Reshaping a nanobody against a small mycobacterial protein

A glycine, the one residue with no side chain, sits in a loop of the UPF0434 protein AWC07_24835 from Mycobacteriaceae, with acidic residues on one side and hydrophobic ones on the other. That loop and a short helix near the N-terminus formed most of the site for a 116-residue nanobody. Every structure and binding outcome described here was predicted by computer, and none came from an assay.

The target sequence, possibly one domain of the protein: MIDDKLLNILVCPVDQGPLLLVSSPDGPVLYNPRLRRAYRIEDGIPVLLVDQARDVGDDEHARFTAPGHPADPR

The starting nanobody: EVQLVESGGGLVQPGRSLTLSCAASGFPFRRYIMGWYRQAPGKQRELVAAIAIGRSDYADSVKGRFTISRDNAKNSIYLQMNSLRPEDTALYYCAAIRIPDFDPYWGQGTQVTVSS

Co-folded model of the target and the binder:
């Protein structure tokens, strides 16, 4: 079970804002819903590097921010 | 082979300070979230402080008294513990944290005892 304090330090390298831990078909990602950038997790290590982020389109954004998504259970 | 070696524990009086160190090897240290955990007798191991790239956070009970820091050149993390209290007495563990499953690599621990 992940500790709340670990969630607090998982911030975007661009805007220093909070990231969502979300599920995707390729595994979990850390998602910035403000800038629509996703950061992959490799072998338990988040790749929080500006040049390693991918842009997220409208369909995927809607899925990542939908109510009841595992990383956003509301 | 992952190795985490803690040092700097000891017996100190209440109100005093102590600095813990953790030297890491065998993994890409720079990329890991690192943390300090502690376990007092009869209690569950709890997070004290964690540090990622450019960001750290603390358990509420130690905020304002403890500071975690990281030296990527030395593959080390530190815990500066100020204004120590008897309730800080515990075995302190260095951890290399993995997400989302949260299955850390652990050190052996270093004992901190705060007592008159």
């Amino acid at each position: 079970m992940i500790d709340d304090k670990l969630l607090n330090i998982l911030v975007c390298p661009v805007d220093q804002g909070p990231l969502l831990l979300v599920s995707s078909p390729d595994g979990p990602v850390l998602y910035n819903p403000r800038l629509r950038r996703a950061y992959r997790i490799e072998d338990g290590i988040p790749v929080l590097l500006v040049d390693q982020a991918r842009d997220v389109g409208d369909d995927e954004h809607a899925r990542f921010t939908a109510p009841g998504h595992p990383a956003d259970p509301r | 082979e992952v190795q985490l070696v803690e040092s700097g524990g000891g017996l100190v009086q209440p109100g005093r300070s102590l600095t813990l160190s953790c030297a890491a090897s065998g993994f890409p240290f720079r990329r890991y979230i690192m943390g300090w955990y502690r376990q007092a007798p009869g209690k569950q191991r709890e997070l004290v402080a964690a540090i990622a790239i450019g960001r750290s956070d603390y358990a509420d009970s130690v905020k304002g008294r403890f500071t975690i820091s990281r030296d990527n050149a030395k593959n080390s993390i530190y815990l500066q513990m100020n204004s120590l209290r008897p309730e800080d007495t515990a075995l302190y563990y260095c951890a290399a944290i993995r997400i989302p499953d949260f299955d850390p690599y652990w050190g052996q621990g270093t004992q901190v005892t705060v007592s008159s």

Residues are numbered sequentially along each chain, not by an antibody scheme. In the starting model, the binder's I99 in CDR3 made a backbone-to-backbone hydrogen bond with that glycine, target G44, and rested against target I2, I41 and P46. CDR1 touched target L10 and I45, CDR2 met target K5, I9 and V11, and framework residue L47 lay over target D3, K5 and L6. Each variant was built on the best design so far, the incumbent, and compared with it.

The F102D variant, changed in CDR3, was predicted to perform on a par with the incumbent. The phenylalanine had leaned on target L6, whereas the aspartate touched target M1. Binder D60 lost its salt bridge to target K5, but binder K63 also stopped crowding that lysine with a like charge. The losses and gains may have cancelled, and the starting design stayed.

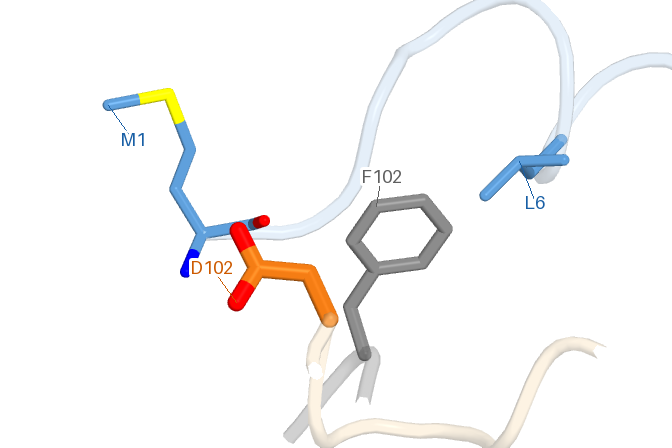
F102D beside target M1 and L6, with the old side chain in gray, the new one in orange and target residues in blue. Only one of the repeated predictions is pictured each time, with dashes for its possible hydrogen bonds; the text goes by what most predictions agree on, which may be fewer bonds.

The combined effect of A50D and D57Y, both in CDR2, on predicted binding was severely detrimental. Binder A50 had grazed target L6 and I9, and binder D57 had rested on target K5. The variant could not be placed reliably, so its contacts are unknown. A charge beside hydrophobic residues and a bulky ring against the helix are both plausible culprits. Neither change was kept.

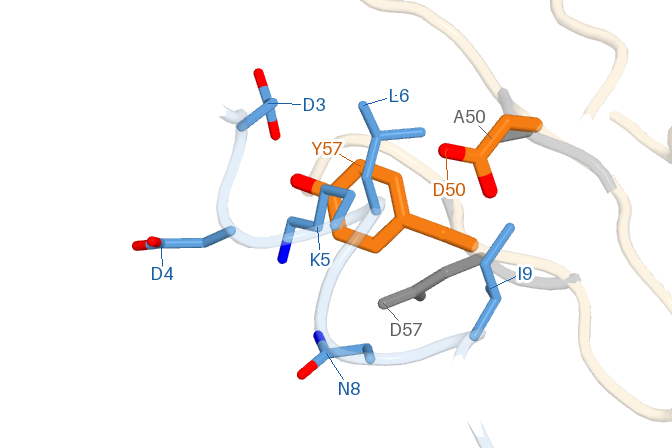
A50D and D57Y laid onto the earlier design's pose, near target K5, L6, N8 and I9.

With A52L in CDR2, the incumbent was far outperformed as a predicted binder. Like the alanine, the leucine touched target I9, but a longer hydrophobic side chain probably covered that greasy surface better. Elsewhere, binder Y32 gained a hydrogen bond to the backbone of target D43, and binder I99 and P100 reached target I45 and I41, respectively. Binder I97 and R98 eased away from target L6 and G44. This variant became the incumbent.

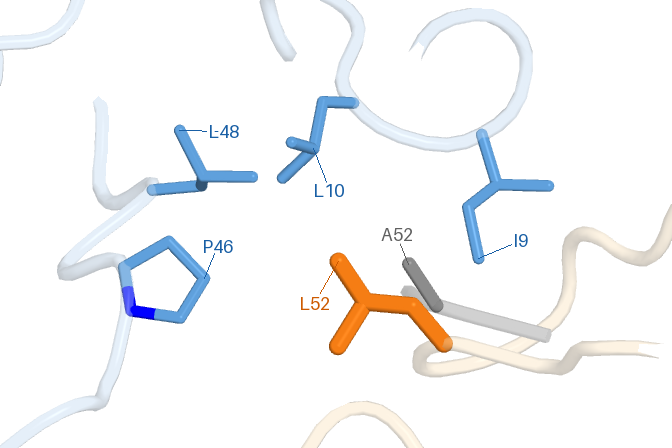
A52L among target I9, L10, P46 and L48.

After L52D, the modelled interface was plausibly far less stable. The leucine had lain against target I9, and with aspartate in its place no dependable arrangement of the complex emerged. A carboxylate is costly to strip of water, and the nonpolar side chains here presumably offered nothing in return. Leucine stayed.

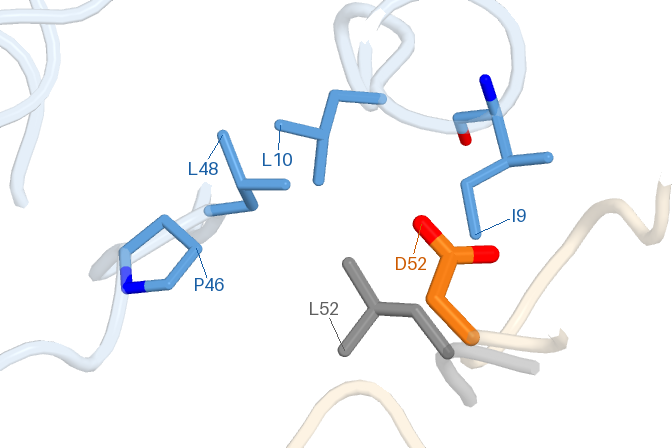
L52D with target I9, L10, P46 and L48.

The variant carrying R31W in CDR1 and R98H in CDR3 was predicted to perform worse than the incumbent. The tryptophan lay on target I45, as the arginine had, and the histidine made fuller contact with target G44. Binder I97 regained target L6, but binder Y32 lost its hydrogen bond to target D43. Removing two arginines near the target's acidic E42 and D43 may have hurt, though neither change was tested alone. Both were dropped.

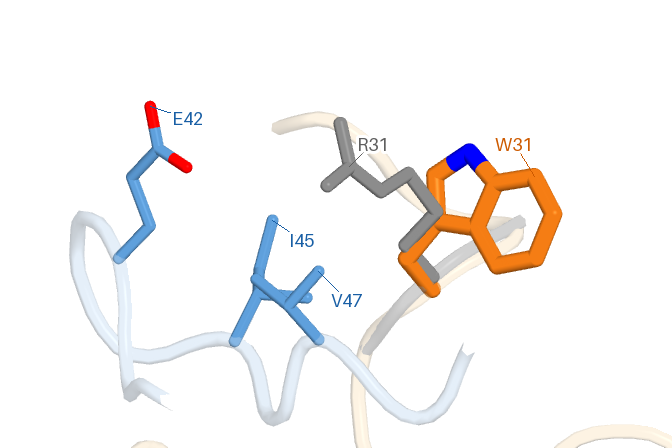
R31W near target E42, I45 and V47.

Together, I33V in CDR1 and F102D in CDR3 had a favorable effect on computed binding. Binder I33 had pressed on target L10, while the smaller valine only brushed target L6, I9, L10 and P46. Binder F102 had touched target I2, L6 and L10, while the aspartate found no consistent partner. Binder R31 gained a salt bridge with target E42, and binder D57 and I97 settled against target N8 and L6, respectively.

There were losses too: the hydrogen bond from binder Y32 to target D43, the contact of binder P28 with target I45, and the close fit of binder L52 on target I9. F102D alone had been neutral, but in a different background, so the credit belongs to the pair. Both changes entered the incumbent.

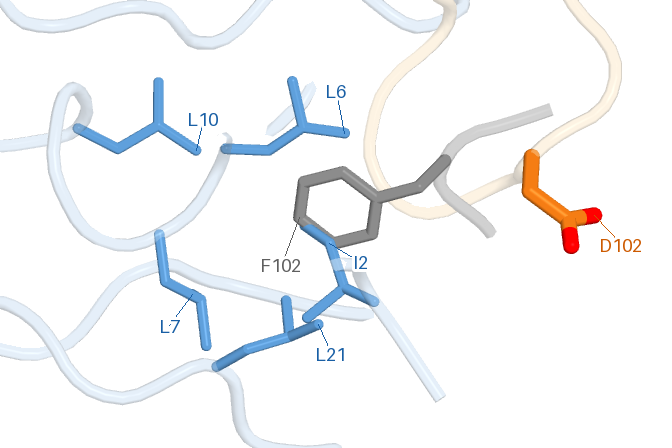
F102D with target I2, L6, L7, L10 and L21.

D57L in CDR2 left the incumbent the better predicted binder by a wide margin. The aspartate had touched target K5 and N8 and hydrogen-bonded to the latter. Leucine met target L6 and I9 instead, while binder L47 lost target K5 and binder I99 lost target L6. New hydrophobic contact apparently could not replace a polar fit to the helix.

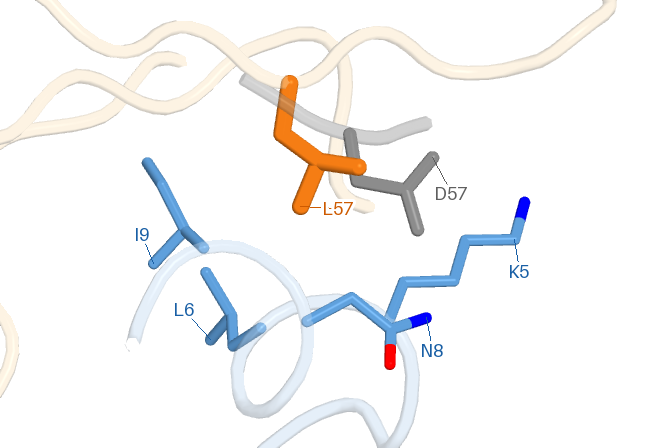
D57L beside target K5, L6, N8 and I9.

With P100L in CDR3, the predicted interface was plausibly much less stable. The proline had nestled against target L21, P28 and I41. Leucine kept target I41 and reached G44 but abandoned the other two, and binder D57 and I99 lost packing against target N8 and L6, respectively. Proline's ring restricts the backbone and may have held CDR3 in a useful shape. It was retained.

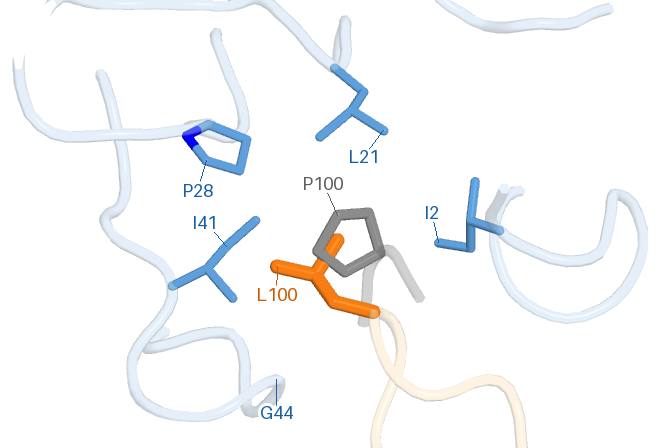
P100L among target I2, L21, P28, I41 and G44.

The variant pairing L52V in CDR2 with I99L in CDR3 performed far worse than the incumbent in the predictions. Binder L52 had skimmed target I9, L10, P46 and L48, while binder I99 had sat among target I2, L6, L10 and P46 and bonded to G44. No trustworthy binding geometry was found. Both changes preserved hydrophobicity, which suggests that size or branching mattered at one or both positions. The pair was discarded.

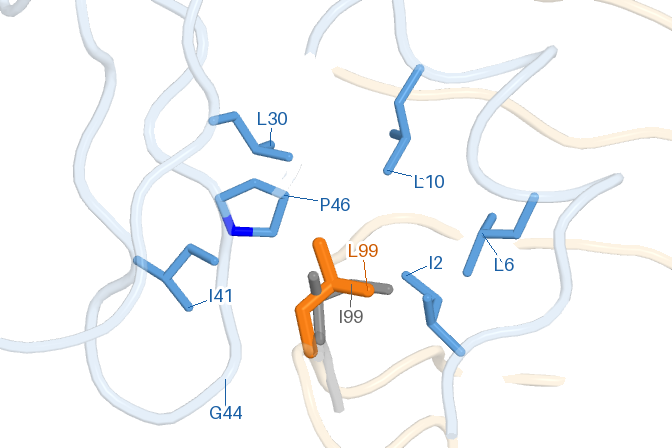
I99L with target I2, L6, L10, I41, G44 and P46.

The effect of R55W in CDR2 on modelled binding was strongly detrimental. The arginine had stretched over target I9 and V11 and hydrogen-bonded to the backbone of target N8. The tryptophan variant had no convincing placement. Arginine combines a flexible stem with a polar tip, a pairing that a rigid ring probably could not imitate, and it stayed.

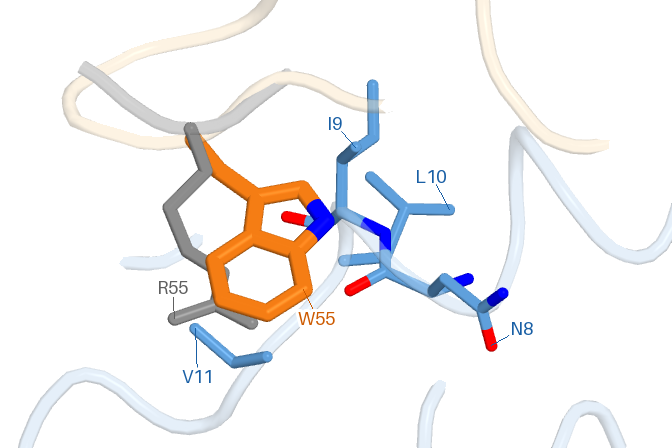
R55W laid onto the earlier design's pose, beside target N8, I9, L10 and V11.

I99P in CDR3 left the incumbent far ahead as a predicted binder. The isoleucine had supplied both hydrophobic packing and the backbone hydrogen bond with target G44, and the variant could not be positioned with any certainty. Proline has less reach, lacks a backbone NH and constrains the loop, so it could have disturbed either role. The change was rejected.

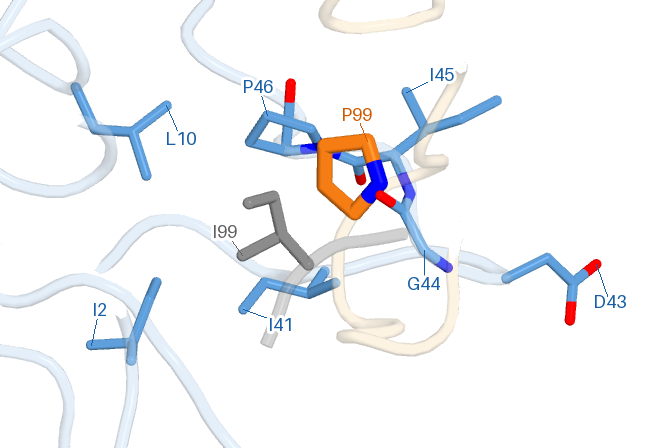
I99P laid onto the earlier design's pose, near target I2, L10, I41, G44 and P46.

After I53N in CDR2, the computed interface was plausibly more stable. Neither residue made sustained contact with the target, and the only other difference was that binder D57 lost its packing against target N8 while keeping the hydrogen bond. The contacts do not explain the gain, although asparagine might suit the loop's shape or exposure to water. The variant became the incumbent.

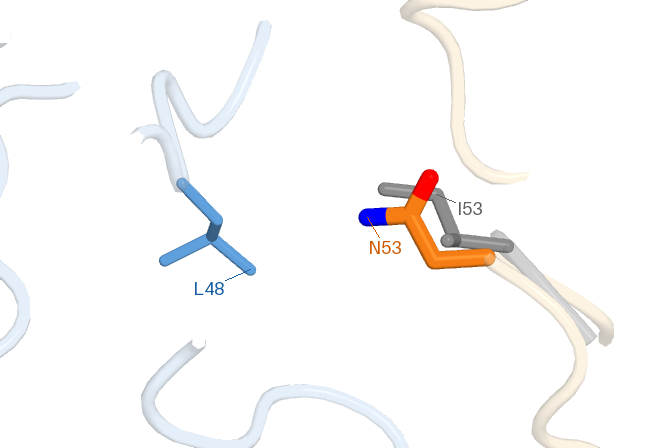
I53N with target L48.

The variant with R55Y in CDR2 and I99Y in CDR3 was predicted to perform far worse than the incumbent. Binder Y55 still covered target I9 and V11, but hydrogen-bonded to target Q16 instead of the N8 backbone. Binder Y99 kept the bond with target G44 but lost target I2 and I41. The salt bridge from binder R31 to target E42 also went, though one formed between binder D60 and target K5. Either ring may have fitted poorly, and neither was adopted.

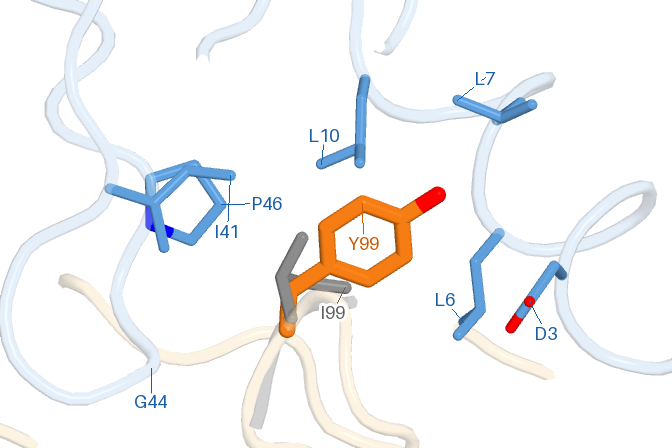
I99Y among target L6, L10, I41, G44 and P46.

A50F in CDR2 was highly detrimental to predicted binding. Where alanine had scarcely reached target L6 and I9, phenylalanine pressed on both and on target K5. That lysine also gained a hydrogen bond from the backbone of binder Y58 and a salt bridge with binder D60. However, it now lay near positively charged binder K63, and binder L47 lost target D3 and L6. The ring may have wedged the helix away from L47, and alanine remained.

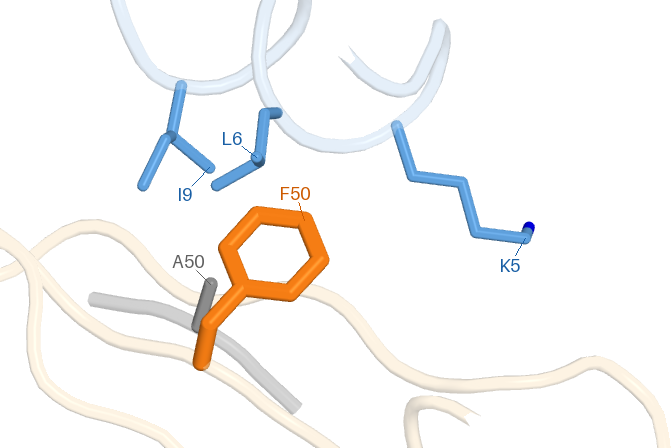
A50F beside target K5, L6 and I9.

With V33P in CDR1, the incumbent was still expected to be the better binder. Proline sat firmly on target P46, which valine had touched only lightly, and binder L52, D57 and A59 gained contact with target I9, N8 and K5, respectively. These additions do not account for the decline. Proline may have strained the binder's own backbone, and valine was kept.

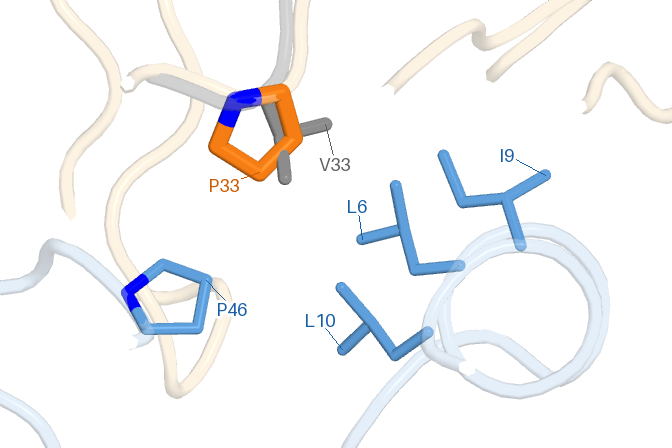
V33P with target L6, I9, L10 and P46.

The modelled interface after D57E in CDR2 was plausibly less stable. Aspartate had touched target K5 and hydrogen-bonded to target N8. Glutamate spread across target K5, N8 and I9 without that bond. Binder Y58 and D60 gained polar interactions with target K5, while binder L47 lost touch with it. Since the charge was unchanged, the extra length was the likely problem. The incumbent stood.

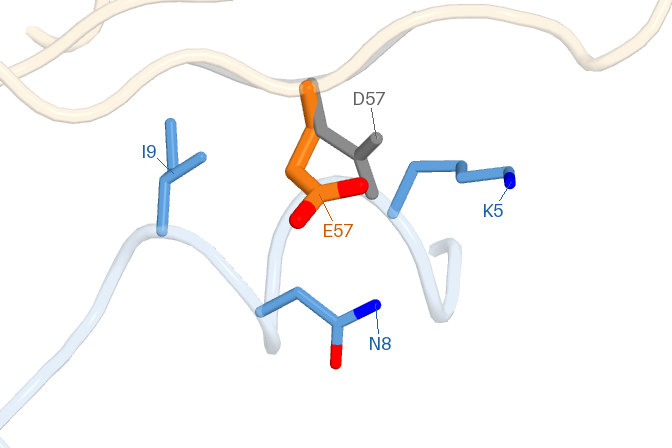
D57E beside target K5, N8 and I9.

The D57W variant performed far worse than the incumbent in the computation. Tryptophan lay against target K5 and hydrogen-bonded to its backbone, but the bond to target N8 disappeared and binder L47 lost target D3. As with leucine and glutamate, the result suggested that a short side chain able to bond to target N8 suited this position. Aspartate stayed.

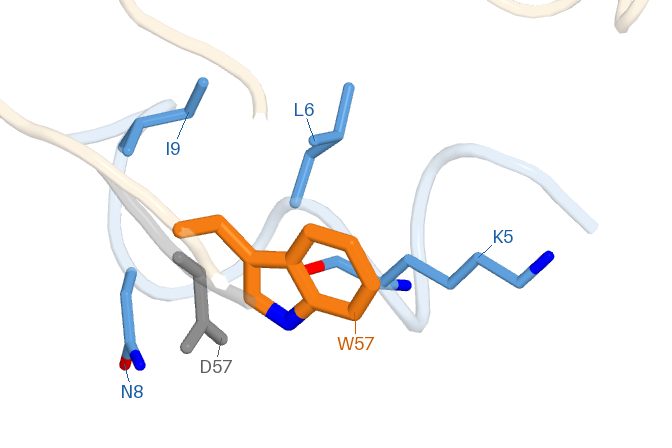
D57W near target K5, L6, N8 and I9.

The effect of Y58D in CDR2 on predicted binding was neutral. Both residues made only glancing contact with target K5. That lysine gained a salt bridge with binder D60, but also came near binder K63 and lost binder L47, while binder D57 packed closer to target N8. Position 58 seemed peripheral, and the incumbent was unchanged.

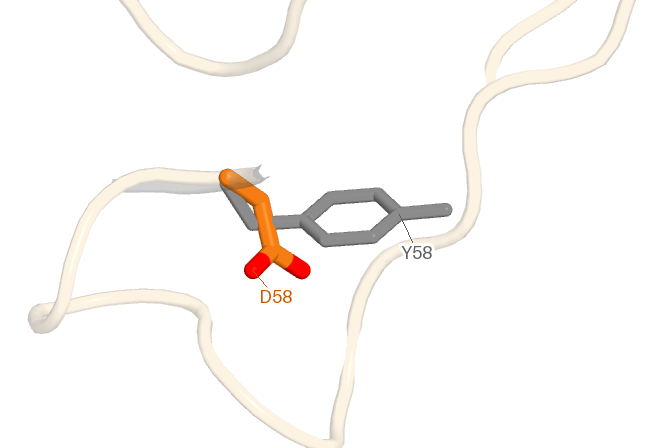
Y58D, with no target residue close enough to be drawn.

The best design overall was the one produced by I53N, carrying I33V, A52L, I53N and F102D. It was predicted to bind far better than the starting nanobody, and its interface was modelled with confidence.

The final sequence: EVQLVESGGGLVQPGRSLTLSCAASGFPFRRYVMGWYRQAPGKQRELVAAILNGRSDYADSVKGRFTISRDNAKNSIYLQMNSLRPEDTALYYCAAIRIPDDDPYWGQGTQVTVSS

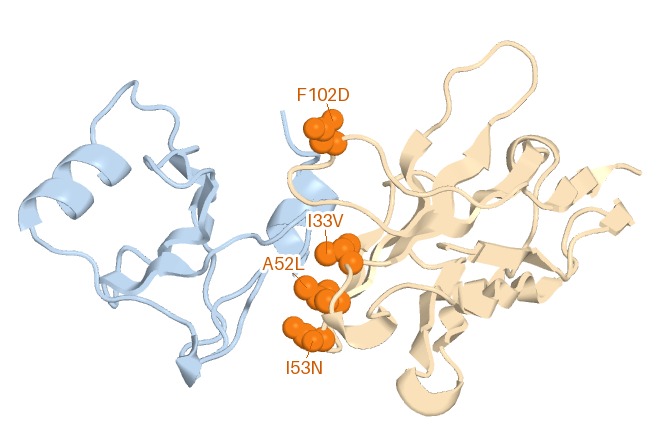
The whole final complex, with the target in pale blue, the binder in pale orange and side chains that differ from the start as orange spheres.

For this target, the predictions favored a hydrophobic CDR3 of a particular shape. Binder I99 fitted among target I2, L6, L10, I41 and P46 while bonding to the backbone of G44, with binder P100 on target L21 and P28 and binder I97 on target L6. Polar partners surrounded that core: a short aspartate at binder position 57 for target N8, a long arginine at 55 for the N8 backbone, and an arginine at 31 for target E42. Binder Y32 and L47 covered target I45 and the start of the helix, respectively, though neither was varied.

Among the binder's supporting positions, the predictions preferred a small residue at 50, leucine at 52 and asparagine over isoleucine at 53, with valine at 33 and aspartate at 102 favored as a pair. They argued against a negative charge at 52, added bulk at 50 or 57, aromatic rings at 55, proline at 33 or 99, and leucine in place of proline at 100. Extra contact was often a poor guide, as several changes touched more of the target and still weakened predicted binding.